The target is a TfoX N-terminal domain-containing protein from the Bacteroidota/Chlorobiota group. The site lies near its N-terminus, where a helix bearing acidic and amide side chains leads through a loop into a strand.

Target sequence: MNALNKYNEAGESIEGAVSSNFFGKPCFKYNGKAFLSFFQEQMVFKLTNPEIHKEAMSLTGTKLFDPSGKNRPMKQWVQIPSEYSEKLIYFAEKAKEL

Starting binder, an antibody Fv: VH: QVQLLESGAELARPGASVKLSCKASGYTFRHDRIQWVRQRPGQGLEWIGAIDTRIGKERYSQKFKGKATLTADTSSSTASMQLSSLASEDSAVYYCARKHAAIDYWGQGTSVTVSS VL: DIQMTQSPSSLSASLGGKVTITCKANQDILNLLAWYQHKPGKGPRLLIYYANNLQSGISSRFSGSGSGRDYSFSISNLEPEDAATYYCLQKLLDPFTFGGGTKLEIK

Binder residues carry H: for the heavy chain or L: for the light chain and are numbered sequentially along each chain, not by an antibody scheme. Target residues have no prefix. All structures and binding effects described here were predicted by computation, not measured.

In the starting model, the light chain lay along the helix at L4, N5, N8, E9 and E12, with H:K99 and L:K91 forming salt bridges to E12. CDR-H2 faced the loop around E15.

Trial 1 made the substitution H:D52F in CDR-H2, where the aspartate sat close to the like charge of E15. Predicted binding was stronger, and the variant became the parent, the design on which further substitutions were made. The phenylalanine packed against G16 and V18. Elsewhere, H:R33 gained a hydrogen bond to the I14 backbone, the L:L92 backbone bonded to S19, and L:L93 met S20. Relief of charge repulsion and the new packing probably both contributed.

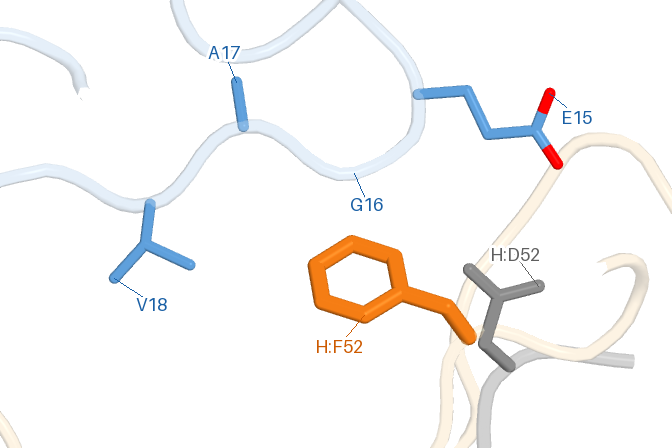
H:D52F beside E15, G16, A17 and V18, with the old side chain in gray, the new one in orange and target residues in blue. Each close-up shows one of several predicted models, with close polar atoms joined by dashes; only those that persist from model to model count as bonds in the text.

Trial 2 tested L:Y50F in CDR-L2. The tyrosine lay across N5, N8, E9 and E12, hydrogen bonding to N5 through its backbone and to E12 through its hydroxyl. The substitution was predicted to be deleterious. The variant could not be placed reliably on the target, but since only the hydroxyl had been removed, its bond to E12 likely helped anchor the ring.

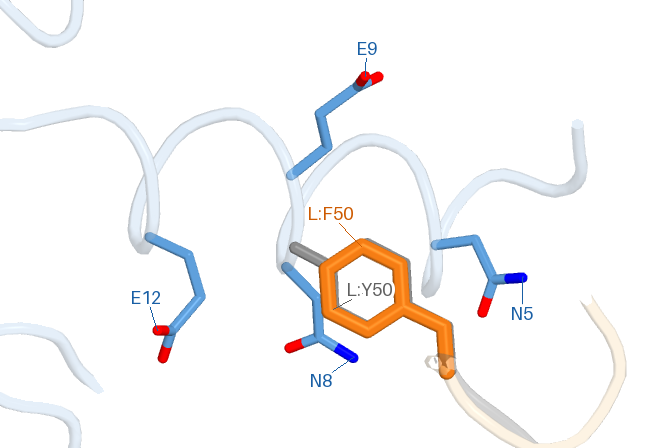
L:Y50F with target residues N5, N8, E9 and E12.

Trial 3 combined H:F52D + L:Y50R, replacing the ring that covered G16 and V18 and the ring that spanned the helix. Predicted binding was far weaker, and no dependable pose emerged. Restoring the aspartate presumably brought back the repulsion with E15. Arginine at L:50 did not compensate despite the nearby glutamates, though its own effect could not be separated.

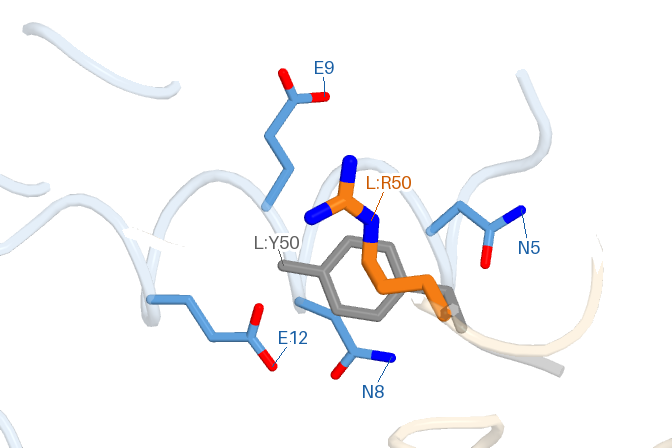
L:Y50R with N5, N8, E9 and E12 of the target helix.

In trial 4, H:R33F + H:R59L exchanged two arginines for hydrophobic residues. H:R33 in CDR-H1 had hydrogen bonded to the backbone of E12 and I14, while H:R59 in CDR-H2 only grazed V18. The pair was predicted to be deleterious. Its placement was too uncertain to read contacts from. Lost hydrogen bonding, reduced positive charge near an acidic site and a poor fit of the new side chains were all possible causes.

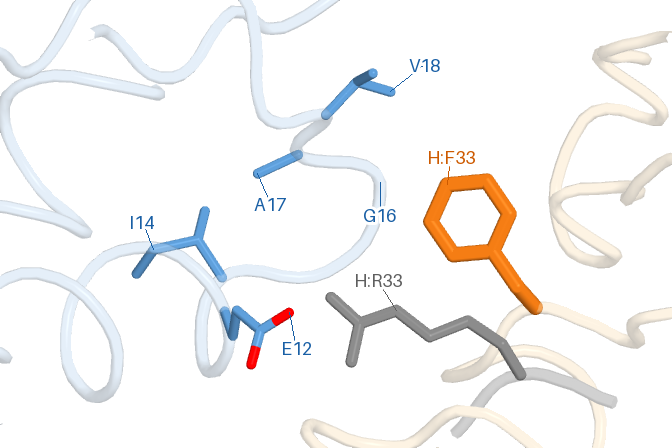
H:R33F with target residues E12, I14, G16, A17 and V18.

Trial 5 introduced H:R30T + H:A101R. H:R30 in CDR-H1 had made only marginal contact with E15, as had H:A101 in CDR-H3 with E12. Predicted binding was far stronger, and both substitutions passed into the parent. H:T30 remained at the fringe of E15, whereas H:R101 packed against E12 and S13. H:R33 gave up its bonds to E12 and I14 and now reached the A17 backbone. A long cationic side chain beside the acidic helix seemed the likelier source of the gain, although neither substitution was tried alone.

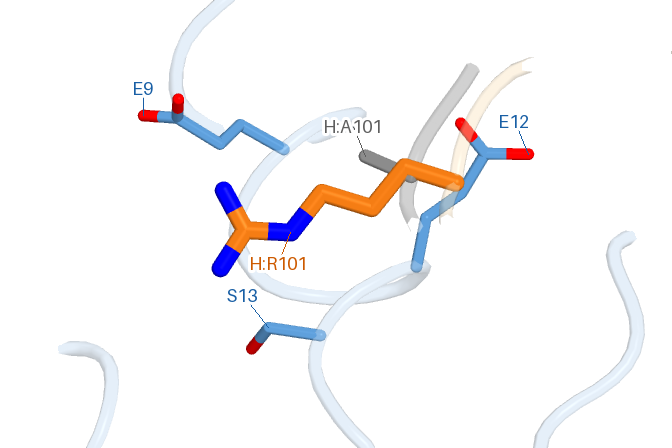
H:A101R with target residues E9, E12 and S13.

Trial 6, H:R33N + H:R101W, changed the arginine bonded to the A17 backbone and the arginine resting on E12 and S13. It was predicted to be strongly deleterious, and the model gave no trustworthy arrangement of the complex. Asparagine has less reach than arginine, tryptophan is bulkier and more rigid, and neither is charged. Any of these differences could have mattered.

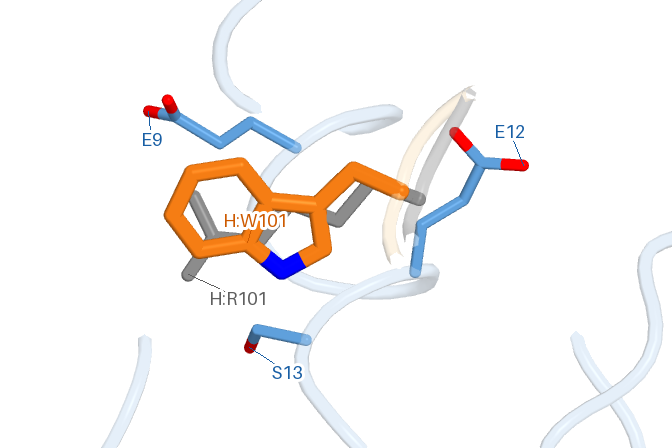
H:R101W laid onto the parent's pose, with E9, E12 and S13.

Trial 7 paired H:R101Y + L:Y50S. Both original residues touched E12, with H:R101 also against S13 and L:Y50 also engaging N5, N8 and E9. Predicted binding fell far below that of the parent. No reliable pose was found. Removing a positive charge and a broad ring from the same stretch of helix plausibly undermined the hold on it.

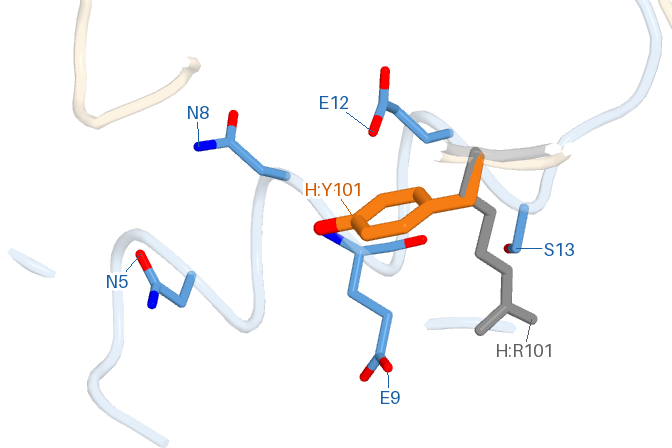
H:R101Y laid onto the parent's pose, with N5, N8, E9, E12 and S13.

Trial 8 tested H:R101H + L:L92V, altering the arginine on E12 and S13 and the CDR-L3 leucine whose backbone bonded to S19. The result was much weaker predicted binding, with the binder's position unresolved. Histidine is shorter than arginine and mostly uncharged, and a β-branched valine might have disturbed the backbone at S19. The loss could not be assigned to either alone.

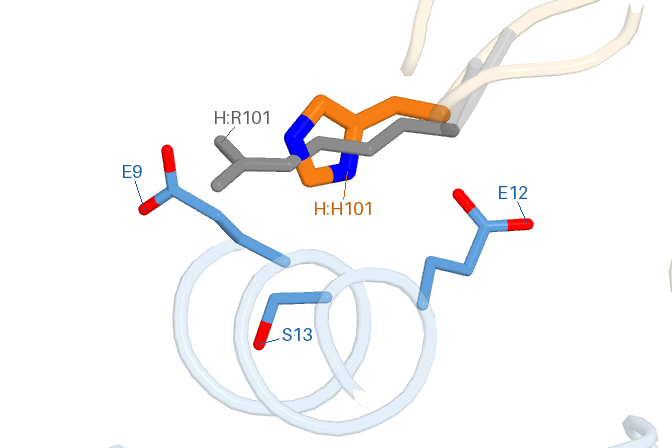
H:R101H with target residues E9, E12 and S13.

Trial 9 changed neighbors in CDR-L3 with L:L92F + L:L93M. L:L92 had supplied the backbone bond to S19, and L:L93 had rested on S20. Predicted binding was weaker. L:F92 kept the backbone bond and packed against N21, and H:R101 gained contact with E9. However, L:M93 left S20 and only brushed N21, and the L:K91 backbone lost a bond to S19. The added packing apparently did not make up for a looser fit along the strand.

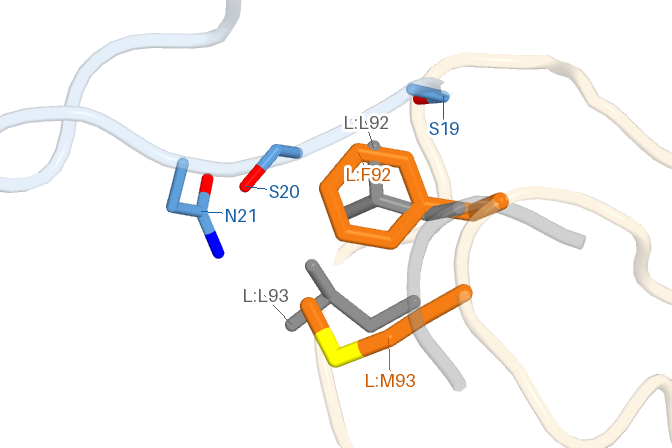
L:L92F + L:L93M with target residues S19, S20 and N21.

Trial 10 made the single substitution H:R33A, removing the side chain that hydrogen bonded to the A17 backbone. It was predicted to be roughly neutral, and the parent was kept. The alanine had no persistent target contact, and the L:K91 backbone bond to S19 also disappeared. This suggested that the arginine contributed little in this parent, and that the loss in trial 6 owed more to H:R101W, unless asparagine was itself harmful at H:33.

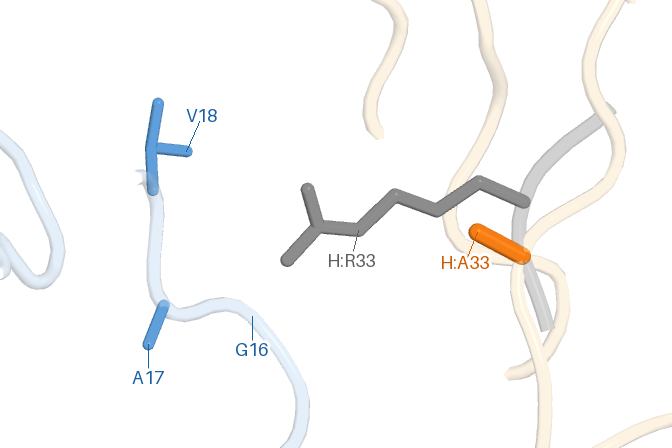
H:R33A with target residues G16, A17 and V18.

In trial 11, L:N53D replaced a CDR-L2 asparagine that hydrogen bonded to N5. Predicted binding was far weaker. The aspartate made only glancing contact with M1 and N5. Although nearly the same shape as asparagine, its side chain cannot donate a hydrogen bond, and it brings negative charge toward an already acidic helix. Either property could have caused the loss.

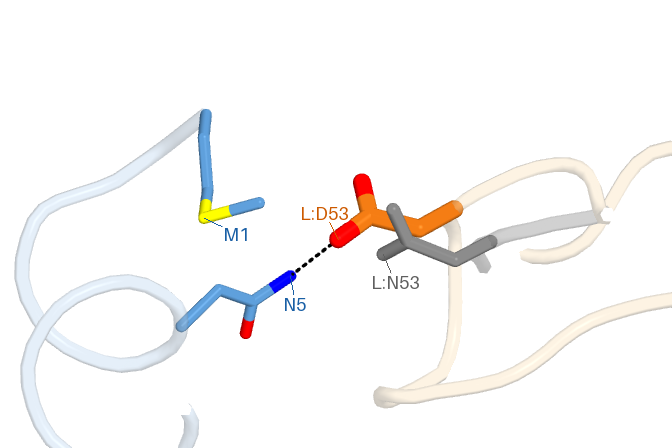
L:N53D with target residues M1 and N5.

Trial 12 tested L:L92H, where the leucine had engaged S19 through its backbone alone. The substitution was predicted to be beneficial and was carried forward. Histidine preserved that bond, added side-chain hydrogen bonds to S19 and N21, and packed against S20. Meanwhile, H:R33 moved from the backbone of A17 to that of E12, L:Y50 gained a bond to the E9 backbone, and L:K91 lost its backbone bond to S19. A polar ring probably suited these serine and asparagine side chains better than a hydrocarbon did.

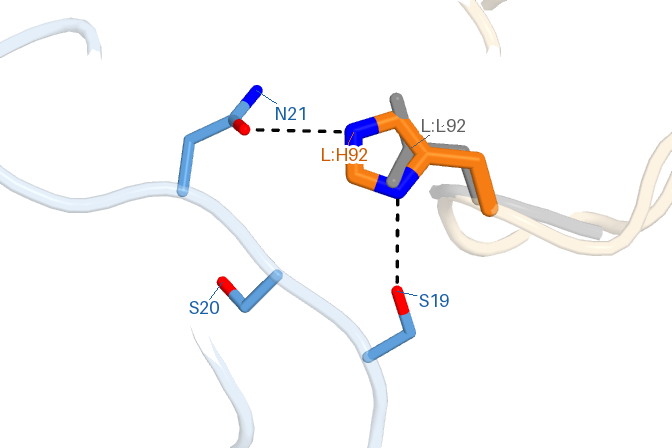
L:L92H with S19, S20 and N21 of the target strand.

Trial 13 swapped a CDR-L1 leucine lying against N8 for its isomer, L:L32I. The change was predicted to be strongly deleterious. Isoleucine still packed against N8, and H:F52 gained contact with E15, but L:N52 and L:N53 lost their hydrogen bonds to N5. The local contact did not explain the result. Branching nearer the backbone may have shifted how the light chain sat on the helix.

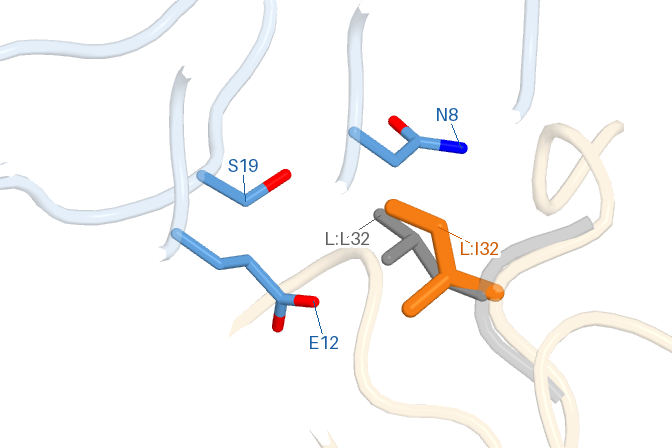
L:L32I with target residues N8, E12 and S19.

Trial 14 combined H:F52N + L:L32P, replacing the phenylalanine over G16 and V18 and the leucine against N8. Predicted binding was much weaker than the parent's. H:N52 merely skimmed E15 and G16, and L:P32 packed against L4 instead of N8. L:L30 lost contact with L4, L:N31 moved from L4 and N5 to N8 and E12, and H:R33 gained a bond to the A17 backbone. CDR-L1 appeared to have slipped along the helix while CDR-H2 lost its hydrophobic packing.

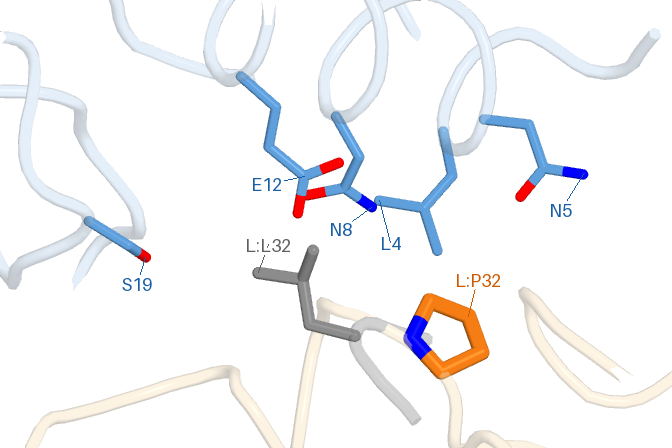
L:L32P with target residues L4, N5, N8, E12 and S19.

Trial 15 introduced H:R54G in CDR-H2, where the arginine lay against E15 and formed a salt bridge with it. Predicted binding was about the same, so the parent stayed. The glycine hydrogen bonded to E15 through its backbone. That bond may have offset the loss, or the salt bridge may have been worth little, as is common for ion pairs exposed to water.

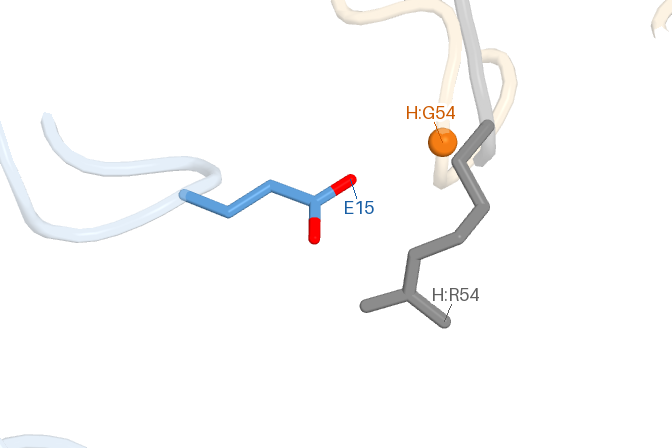
H:R54G with target residue E15.

Trial 16 tested L:Y50T. In this parent the tyrosine covered N5, N8, E9 and E12, with hydrogen bonds to N5, E12 and the E9 backbone. Far weaker predicted binding followed. Threonine scarcely reached N5, L:N31 lost its contacts with L4 and N5, and L:N52 lost its bond to N5. The tyrosine thus seemed both to contact the helix and to keep neighboring residues seated on it.

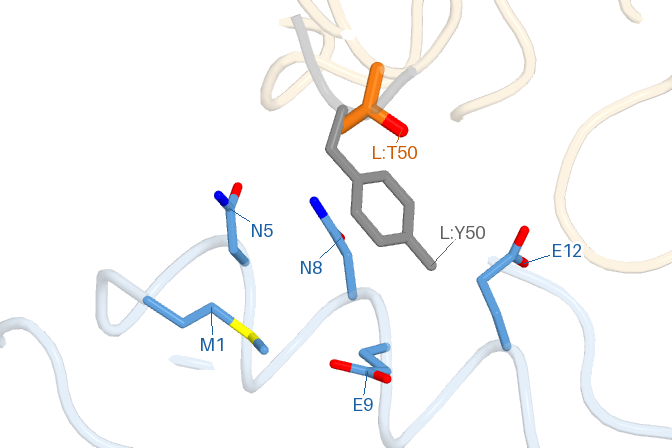
L:Y50T with target residues M1, N5, N8, E9 and E12.

Trial 17 paired H:R59M + L:H92F. H:R59 by now packed against V18, while L:H92 bonded to S19 and N21 and rested on S20. The pair was predicted to be strongly deleterious. Methionine hardly met V18, phenylalanine kept only the backbone bond to S19, and H:R33 switched from the backbone of E12 to that of A17. This fitted a need for hydrogen bonding by the ring at L:92, though the change at H:59 may have shared in the loss.

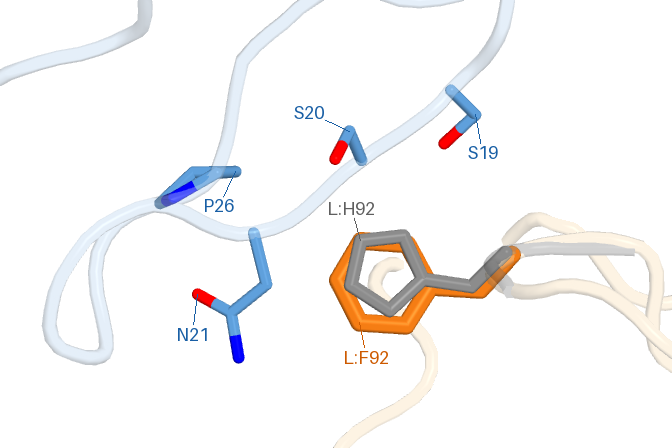
L:H92F with target residues S19, S20, N21 and P26.

The best design was the one from trial 12, carrying H:R30T + H:D52F + H:A101R + L:L92H. Its predicted binding was far stronger than that of the starting design, and its interface was modelled with confidence.

Final sequence: VH: QVQLLESGAELARPGASVKLSCKASGYTFTHDRIQWVRQRPGQGLEWIGAIFTRIGKERYSQKFKGKATLTADTSSSTASMQLSSLASEDSAVYYCARKHRAIDYWGQGTSVTVSS VL: DIQMTQSPSSLSASLGGKVTITCKANQDILNLLAWYQHKPGKGPRLLIYYANNLQSGISSRFSGSGSGRDYSFSISNLEPEDAATYYCLQKHLDPFTFGGGTKLEIK

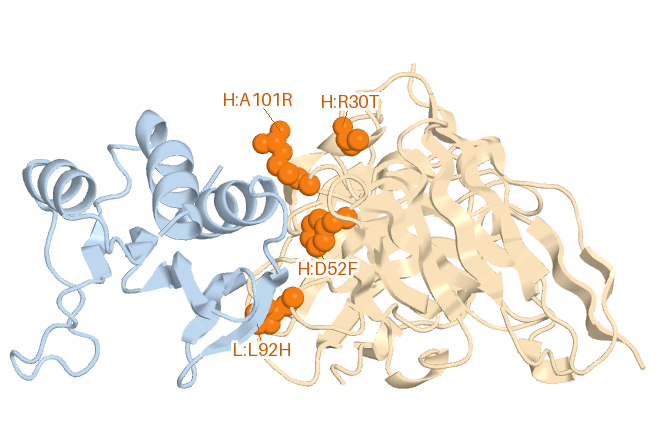
The whole final complex, with the target in pale blue, the binder in pale orange and the side chains that differ from the start as orange spheres.

On the target's helix, the predictions favored a binder that combined close packing, hydrogen bonds and positive charge. Tyrosine at L:50 was central, and neither phenylalanine nor threonine could stand in for it. Leucine at L:32 was preferred against N8, even over its isomer, and the neutral amides of L:N31, L:N52 and L:N53 surrounded N5. In the final model, H:K99 and L:K91 formed salt bridges with E12, and H:R101 formed one with E9. Every variant that replaced H:R101 had far weaker predicted binding, although each also carried a second substitution.

Along the loop and strand, the predictions favored a hydrophobic ring at H:52 over G16 and V18, and a hydrogen-bonding histidine at L:92 against S19, S20 and N21. H:R33 and H:R54 could each be cut back with little predicted effect despite their polar contacts. The changes to avoid, by these predictions, were acidic residues facing E15 or N5, altered side-chain shape at L:32, purely hydrophobic residues at L:92, and any loss of the ring or hydroxyl of L:Y50.